# Designing a minibinder for a strand edge and its flanking loops

A protein surface made of exposed backbone, charged side chains and scattered nonpolar groups is already well served by water. A binder has to repay the cost of displacing that water with hydrogen bonds, ion pairs and close packing. That was the problem posed by this site on an AraC-type arabinose-binding/dimerisation domain-containing protein from an Alphaproteobacteria bacterium.

Target sequence: MERAAFEARVREQGFDEIVERAMPANEVNAMHAHDFDAQILIVAGQMTMRREFGEHVFHTGEICEITAGTLHEERAGPLGATYVAGRRRRIMAAQ

Starting minibinder, 92 residues: MSEEEIEEEAERLREEIERALAGRSLTAEEKVREILKVFSRLYRQGRVSEASLVLSFPISSGEIVTFHAFIDEEGDPVVRLIERRRRRRRRR

In silico complex, binder last:
Amino acid sequence: MERAAFEARVREQGFDEIVERAMPANEVNAMHAHDFDAQILIVAGQMTMRREFGEHVFHTGEICEITAGTLHEERAGPLGATYVAGRRRRIMAAQ
Amino acid sequence: MSEEEIEEEAERLREEIERALAGRSLTAEEKVREILKVFSRLYRQGRVSEASLVLSFPISSGEIVTFHAFIDEEGDPVVRLIERRRRRRRRR
Repeated sequence: MERAAFEARVREQGFDEIVERAMPANEVNAMHAHDFDAQILIVAGQMTMRREFGEHVFHTGEICEITAGTLHEERAGPLGATYVAGRRRRIMAAQ
Repeated sequence: MSEEEIEEEAERLREEIERALAGRSLTAEEKVREILKVFSRLYRQGRVSEASLVLSFPISSGEIVTFHAFIDEEGDPVVRLIERRRRRRRRR
């Protein structure tokens, strides 16, 4: 998917915070969770997303989705990974 | 913020997290979601700003998990899993 189309789509879905990040080759962001939902477009390189039940490799042009509170680890490929993330904070109140 | 004030924030956060989890048999991800609900709420209310905590809990599988709850450099609440081990009664 093209970056501009991705950004427009995720904003339409309420992902109003757009951030870009570059991970150097083989960088690992160890198992963690955030308080926001994210949709992530890989714009260069590749990224492996590992969750409790398995892992998946996302290549340039592919989109990964992570929900708030989901434990995940991100690993950049041998040429690094550049991505654009749309973030959506939900009210995580006790209901 | 003084070290004393940070410690008070951390203790308040710990107490609220422990209250939210009390008496519940939860998986690691369920506990993470509950911790983030409390942490994010207190952070947005301005009741926690610089505190961080290391927390250990049993989970429903019988394992012990250890989490690091902190605010990252971008100002986002994060819960990082730093240890997951099997609890063994026979190894006391």

All structures and binding effects described here were predicted computationally, and none was measured.

The binder met the target mainly through its second helix and third strand. Each trial edited the best design so far, called the parent sequence.

## The paired strand and its neighbouring helix

Trial 1 combined A28L and D76S. Binder Ala28 had only grazed target Leu71, whereas binder Asp76 had rested against target Phe36 and formed salt bridges with target Arg87 and Arg89. Predicted affinity fell sharply, and no reliable bound structure emerged. Losing a carboxylate between two arginines was a plausible cause, although the larger leucine could have contributed.

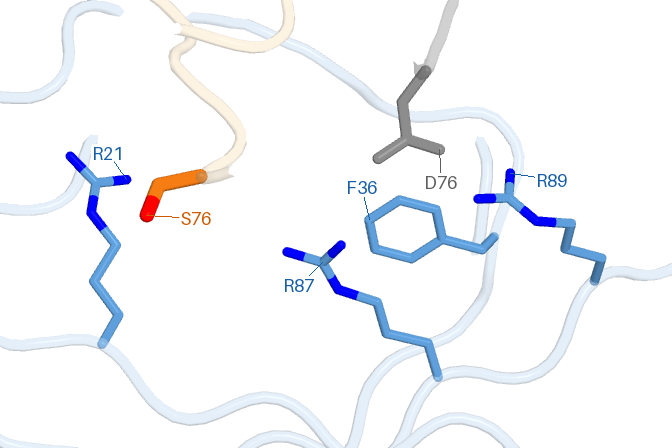
D76S is overlaid on the parent's pose near target Arg21, Phe36, Arg87 and Arg89, with the old side chain gray, the new one orange and target residues blue. These views use one predicted model apiece and draw its polar contacts as dashes; some don't hold up in repeat predictions, and the text doesn't count them.

Trial 2 made P77H and V79W in the binder's strand, where Pro77 had lain against target Asp35 and Val79 had shared a backbone hydrogen bond with target Ala33. The pair was predicted to be severely damaging. The complex could not be modelled with confidence, but two bulky rings may have kept the backbones from pairing.

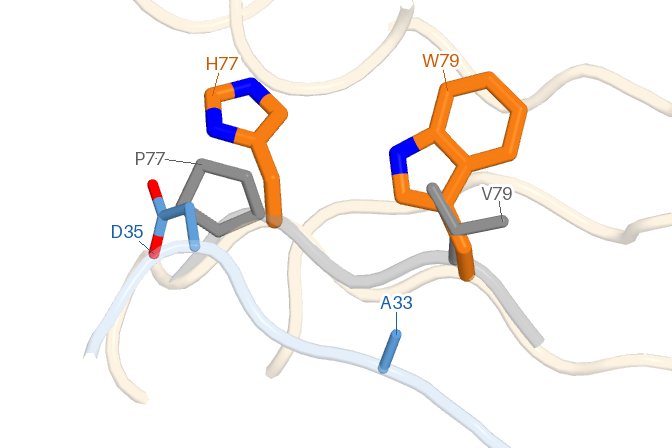
V79W and P77H are shown with target Ala33 and Asp35.

Trial 3 paired L36A with E74Q. Binder Leu36 had contacted target Ala33, His34, Asp35 and Met92, and binder Glu74 had made a salt bridge with target Arg87. Predicted binding was greatly reduced, leaving the binder's placement uncertain. One edit removed packing surface and the other a charge, so either could have been responsible.

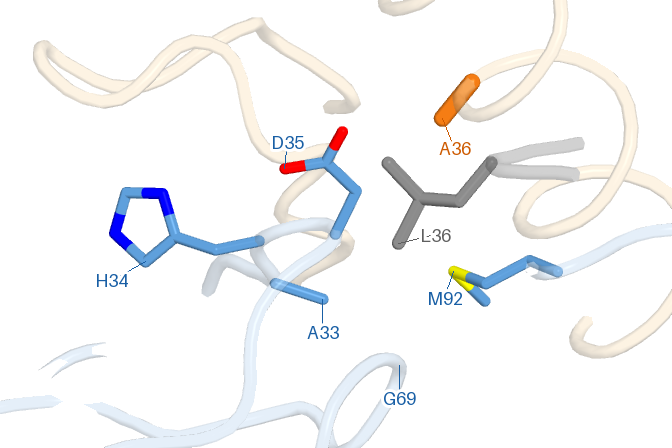
L36A is overlaid on the parent's pose among target Ala33, His34, Asp35 and Met92.

Trial 4 introduced E29H and R84E. Binder Glu29 had touched target Thr70 and hydrogen-bonded to the backbone of target Leu71, close to the like charge of target Glu52. Binder Arg84 had formed a salt bridge with that same glutamate. Predicted affinity decreased steeply, with no dependable pose. The charge reversal probably turned attraction into repulsion, though the histidine's share was unknown.

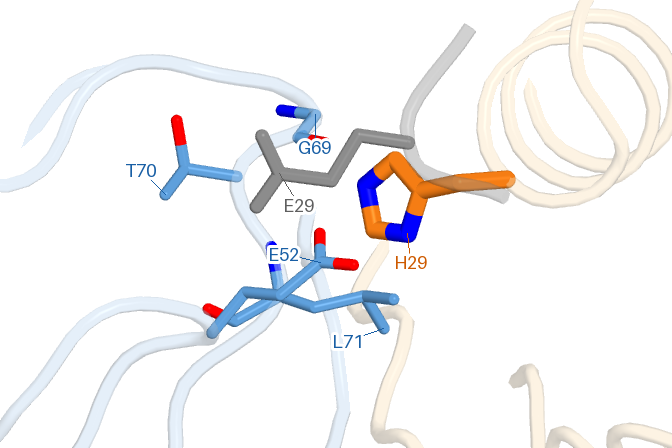
E29H is placed on the parent's pose beside target Glu52, Thr70 and Leu71.

Trial 5 tested E74R and R80Y. Binder Glu74 had paired with target Arg87, while binder Arg80 had lain on target His32 and hydrogen-bonded to the target's Asn29 and Ala30 backbone. A large fall in predicted affinity followed, and the binding geometry was unresolved. The new arginine would presumably face a like charge, and tyrosine could hardly reproduce a guanidinium's hydrogen bonds.

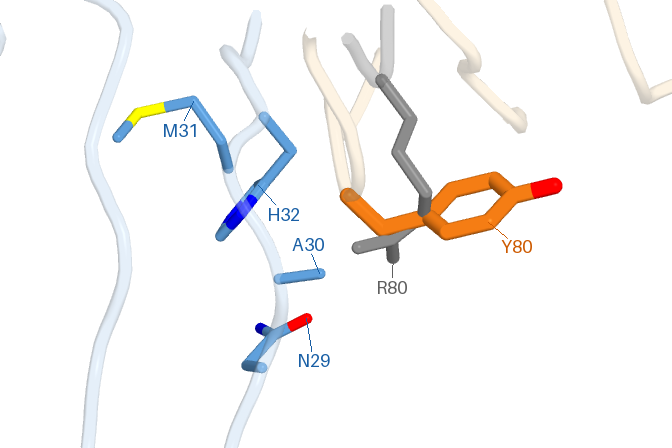
R80Y is overlaid on the parent's pose near target Asn29, Ala30 and His32.

Trial 6 made S40G and P77G. Binder Ser40 and Pro77 had both touched target Asp35, the serine through a hydrogen bond as well. Predicted binding was much reduced, and no convincing complex formed. Besides removing side-chain contacts, glycine adds flexibility, which may have loosened the helix or the strand.

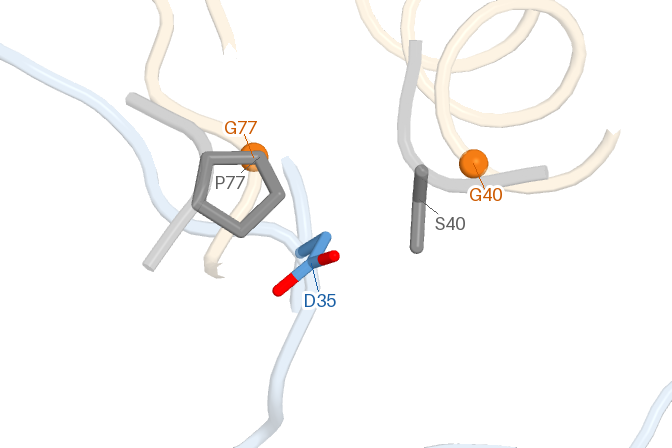
P77G and S40G are shown with target Asp35.

Trial 7 combined E29Q and V78T. Binder Glu29 had engaged target Thr70 and Leu71 near the acidic target Glu52, and binder Val78 had leaned on target His32. Predicted binding was improved, and this variant became the parent sequence. Binder Gln29 hydrogen-bonded to the backbones of target Gly69 and Leu71 and still touched target Thr70, while binder Thr78 only brushed target Ala33 and His34. The amide likely helped by removing repulsion and adding a hydrogen-bond donor, but neither edit was tested alone.

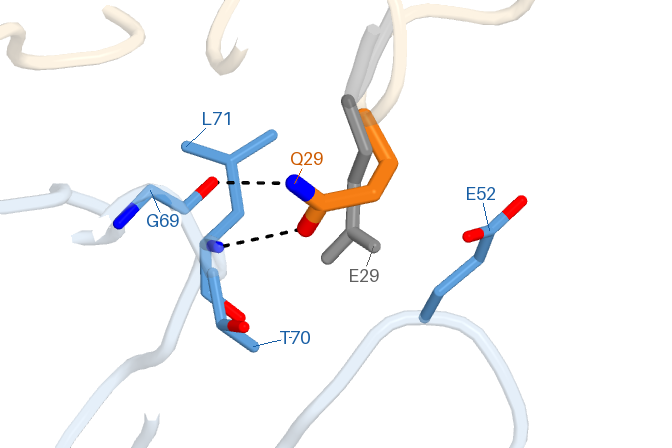
E29Q is shown with target Glu52, Gly69, Thr70 and Leu71.

## The helix face and the adjoining loops and strand

Trial 8 introduced R33L and L81K. Binder Arg33 had made glancing contact with target Ala68, Gly69 and Met92. Binder Leu81 had paired its backbone with target Met31 and nestled against that residue and target Leu71. Predicted affinity fell heavily, and the binder could not be placed reliably. A charged lysine may have been poorly suited to those nonpolar neighbours, although R33L could also have mattered.

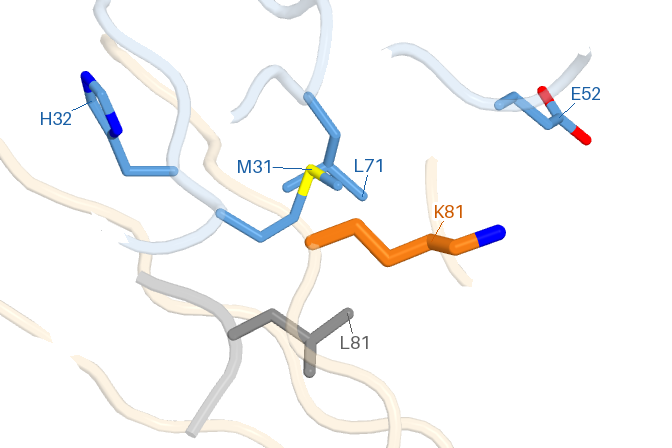
L81K is placed on the parent's pose near target Met31, His32, Glu52 and Leu71.

Trial 9 made K37E and T78D. Binder Lys37 had lain along target Met92, and binder Thr78 had skimmed target Ala33 and His34. These edits were predicted to be highly damaging, with no trustworthy pose. One possible reason was the added negative charge in the region of target Asp35; another was aspartate's low preference for strands.

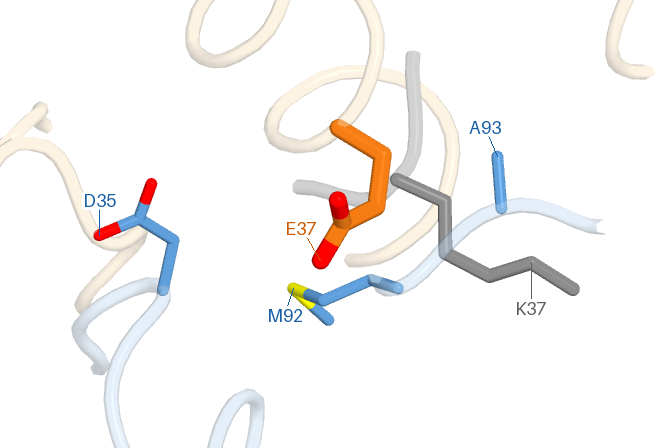
K37E is overlaid on the parent's pose beside target Asp35, Met92 and Ala93.

Trial 10 made the single edit L36R, where the binder's leucine had fitted against target Ala33, His34 and Met92. Predicted affinity decreased greatly, and no clear binding mode remained. Arginine was probably too long, and too costly to strip of water, for this enclosed position.

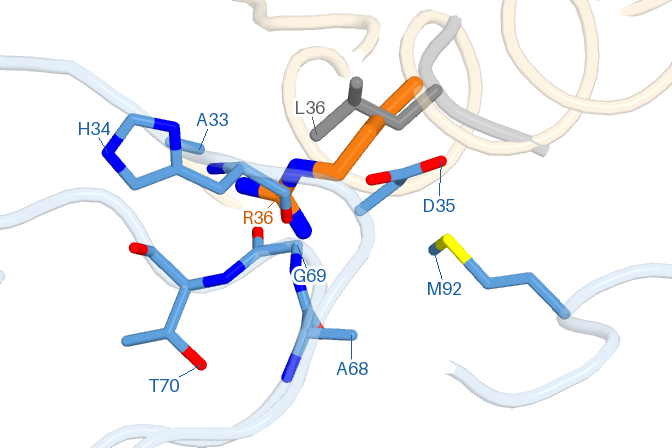
L36R is placed on the parent's pose among target Ala33, His34, Asp35, Gly69 and Met92.

Trial 11 paired S40P with E74K. Binder Ser40 had hydrogen-bonded to target Asp35, and binder Glu74 had bridged target Arg21 and Arg87. Predicted binding was strongly reduced. The proline made no persistent contact, and the lysine sat near both positive arginines. Elsewhere, binder Leu81 lost target Leu71, and binder Asp76 was no longer close to target Asp35. Charge repulsion and a proline-distorted helix were both credible causes.

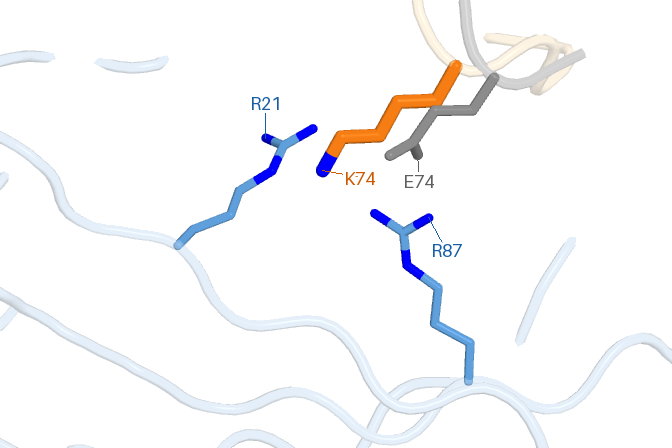
E74K is shown with target Arg21 and Arg87.

Trial 12 tested T27Y and V32A. Binder Thr27, in a loop, had lacked any lasting target contact, while binder Val32 had pressed against target Leu71. Predicted affinity fell a long way, without a well-defined complex. Alanine may have been too short to reach the leucine, but its effect could not be separated from the loop edit.

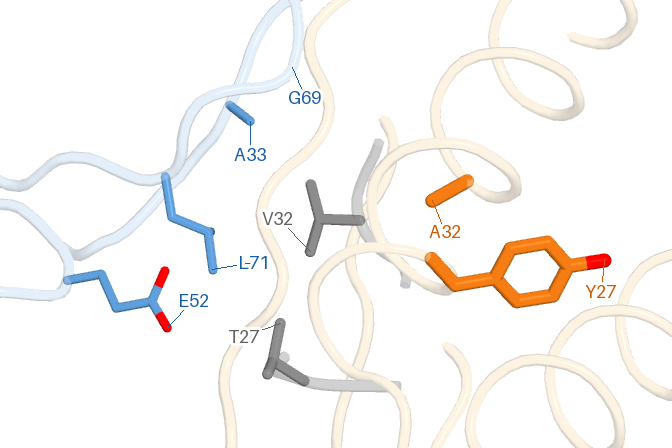
V32A and T27Y are overlaid on the parent's pose near target Ala33, Glu52, Gly69 and Leu71.

Trial 13 combined V32I and R44H. Binder Val32 had contacted target Leu71, and binder Arg44 had only just reached target Asp35 and Arg89. The combination was predicted to be very damaging. Isoleucine kept the leucine contact and histidine found no stable partner. Binder Leu81 stopped packing against target Met31, and binder Asp76 no longer lay near target Asp35. The extra methyl group may have shifted the neighbouring strand, though the contacts did not settle the cause.

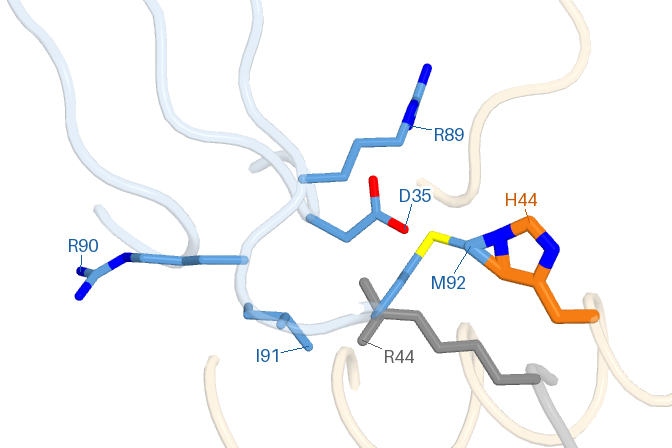
R44H is shown with target Asp35, Arg89, Arg90, Ile91 and Met92.

Trial 14 made T27V alone, at the binder loop residue that had held no regular contact with the target. Predicted binding was sharply reduced, and the pose became uncertain. Interface contacts did not explain this. Since valine resembles threonine in shape, the hydroxyl may have served the binder's own fold, perhaps by capping the second helix.

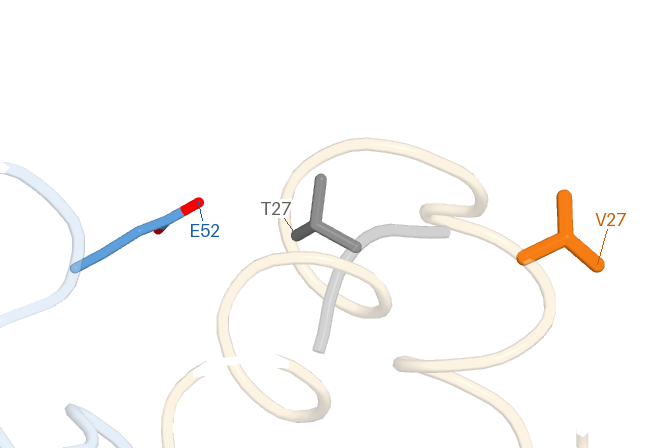
T27V is placed on the parent's pose with target Glu52.

Trial 15 introduced Q29M and L36D. Binder Gln29 had hydrogen-bonded to the target backbone at Gly69 and Leu71, and binder Leu36 had sat against target Ala33, His34 and Met92. There was a large decrease in predicted affinity and no reliable structure. Methionine cannot replace the amide's hydrogen bonds, and aspartate would bring a like charge near target Asp35, so both edits were suspect.

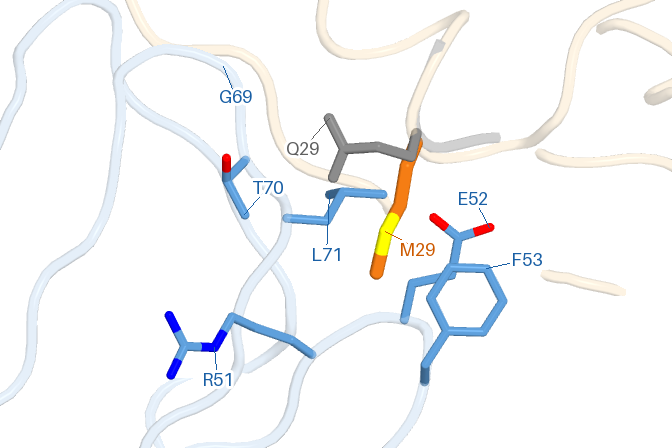
Q29M is overlaid on the parent's pose near target Glu52, Gly69, Thr70 and Leu71.

Trial 16 made E74R and P77S. Binder Glu74 had paired with target Arg21 and Arg87, and binder Pro77 had touched target Asp35. Predicted affinity fell steeply despite several new contacts. The arginine formed a salt bridge with target Glu17, the serine's backbone hydrogen-bonded to target Asp35, and binder Arg33 settled against target Gly69. However, the new arginine lay near target Arg87, and binder Ser40 and Leu81 lost their packing with target Asp35 and Leu71, respectively. The gains apparently did not repay these losses and the missing original salt bridges.

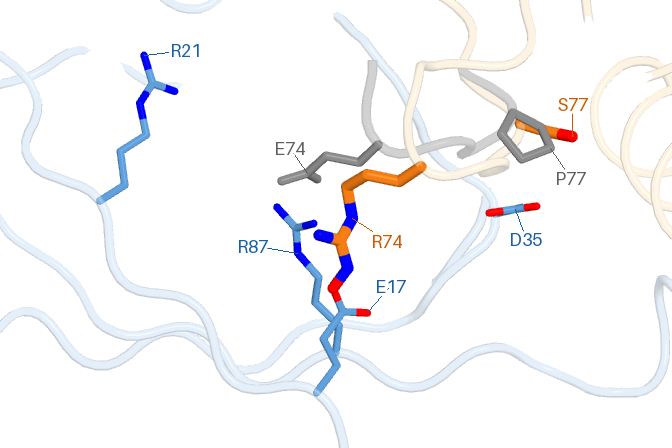
P77S and E74R are shown with target Glu17, Arg21, Asp35 and Arg87.

## The helix and the target's C-terminal tail

Trial 17 combined L36T and S40Q. Binder Leu36 had contacted target Ala33, His34 and Met92, and binder Ser40 had hydrogen-bonded to target Asp35. Predicted affinity rose, and both edits entered the parent sequence. Binder Thr36 rested against target Asp35, Gly69 and Met92, while binder Gln40 hydrogen-bonded to the target backbone at Asp35, Arg90 and Met92. Binder Leu81 lost its contact with target Leu71, and binder Asp76 was no longer near the like charge of target Asp35. Glutamine's reach plausibly secured the tail, with a compact, neutral threonine fitting alongside, but the gain belonged to the pair.

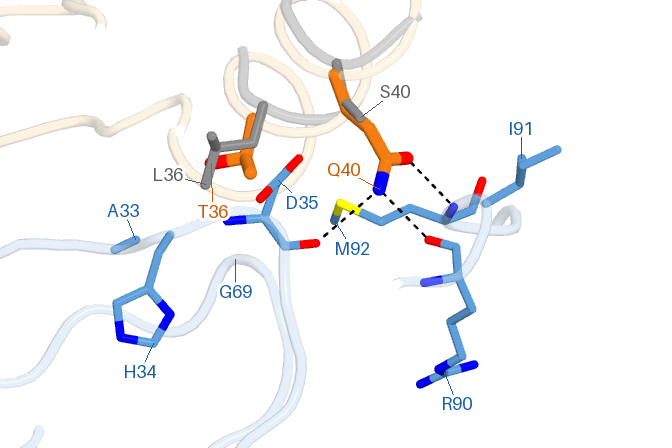
L36T and S40Q are shown with target Ala33, Asp35, Gly69, Arg90 and Met92.

Trial 18 made K37R, where the binder's lysine had touched target Met92. The edit was predicted to be advantageous and was carried forward. The arginine lay against both Met92 and Ala94 of the target, and binder Arg24 gained a hydrogen bond to the backbone of target Gln95. The broad guanidinium probably offered the tail more surface while preserving the positive charge.

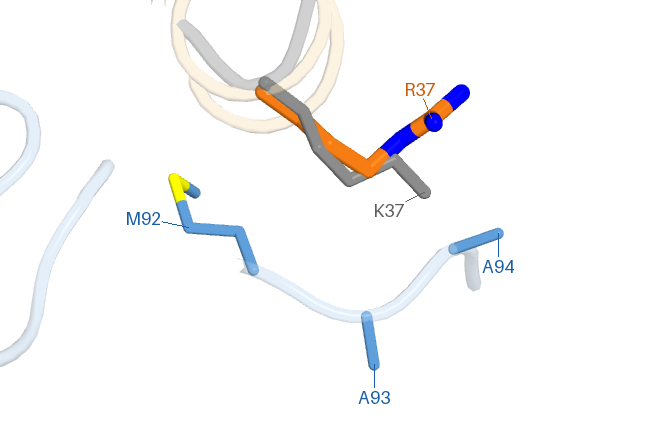
K37R is shown with target Met92, Ala93 and Ala94.

Trial 19 tested R33H and R44A. Binder Arg33 had by now come to lie against target Met92 and Gln95, hydrogen-bonding to the latter and to the backbone of target Ala93. Binder Arg44 had merely grazed target Ile91. Predicted binding was greatly reduced, so the parent sequence stood. The histidine touched only target Gly69, and the alanine had no consistent partner. Binder Arg24, Thr36 and Arg37 lost their respective contacts with target Gln95, Met92 and Ala94. This suggested that binder Arg33 had helped position the tail, although R44A was not ruled out.

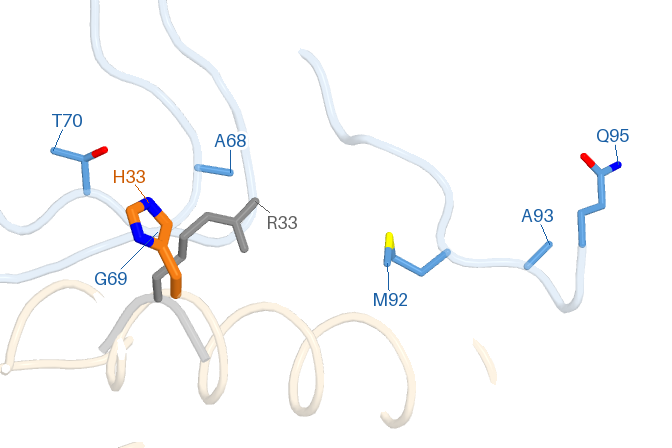
R33H is shown with target Gly69, Met92, Ala93 and Gln95.

## The interface as a whole

The best design came from trial 18 and carried E29Q, L36T, K37R, S40Q and V78T. Its predicted binding was greatly improved over the start, and its interface was modelled with confidence.

Final sequence: MSEEEIEEEAERLREEIERALAGRSLTAQEKVREITRVFQRLYRQGRVSEASLVLSFPISSGEIVTFHAFIDEEGDPTVRLIERRRRRRRRR

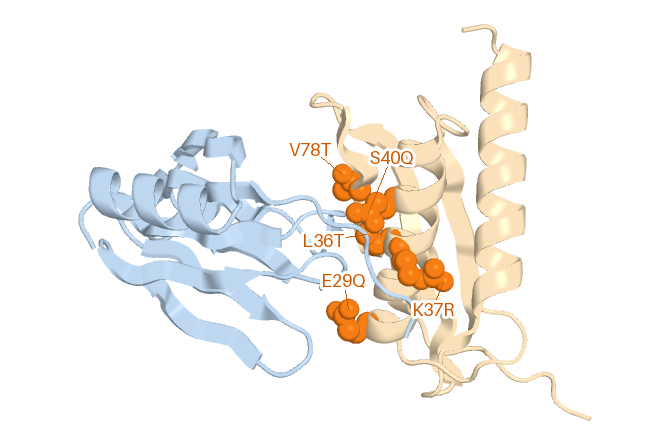
The final complex is shown with the target pale blue, the binder pale orange and the side chains that differ from the start as orange spheres.

The predictions favored a binder strand that paired through the backbones of Val79 and Leu81 with target Ala33 and Met31, supported by binder Pro77 against target Asp35 and binder Arg80 against target Asn29 and His32. Acids at binder positions 74 and 76 complemented the target's Arg21, Arg87 and Arg89.

On the binder's helix, they favored neutral amides at 29 and 40 that could reach exposed target backbone, valine at 32 against target Leu71, and an uncharged residue of moderate size at 36, either leucine or, alongside Gln40, threonine. Binder arginines at 24, 33 and 37 engaged the target's tail.

The clearest edits to avoid, because they were tested alone, were L36R and T27V. With the caution due to paired edits, the predictions also disfavored removing or reversing the binder's acids at 74 and 76, putting bulky rings or new charges in its paired strand, placing glycine or proline at its position 40, and shortening its Arg33.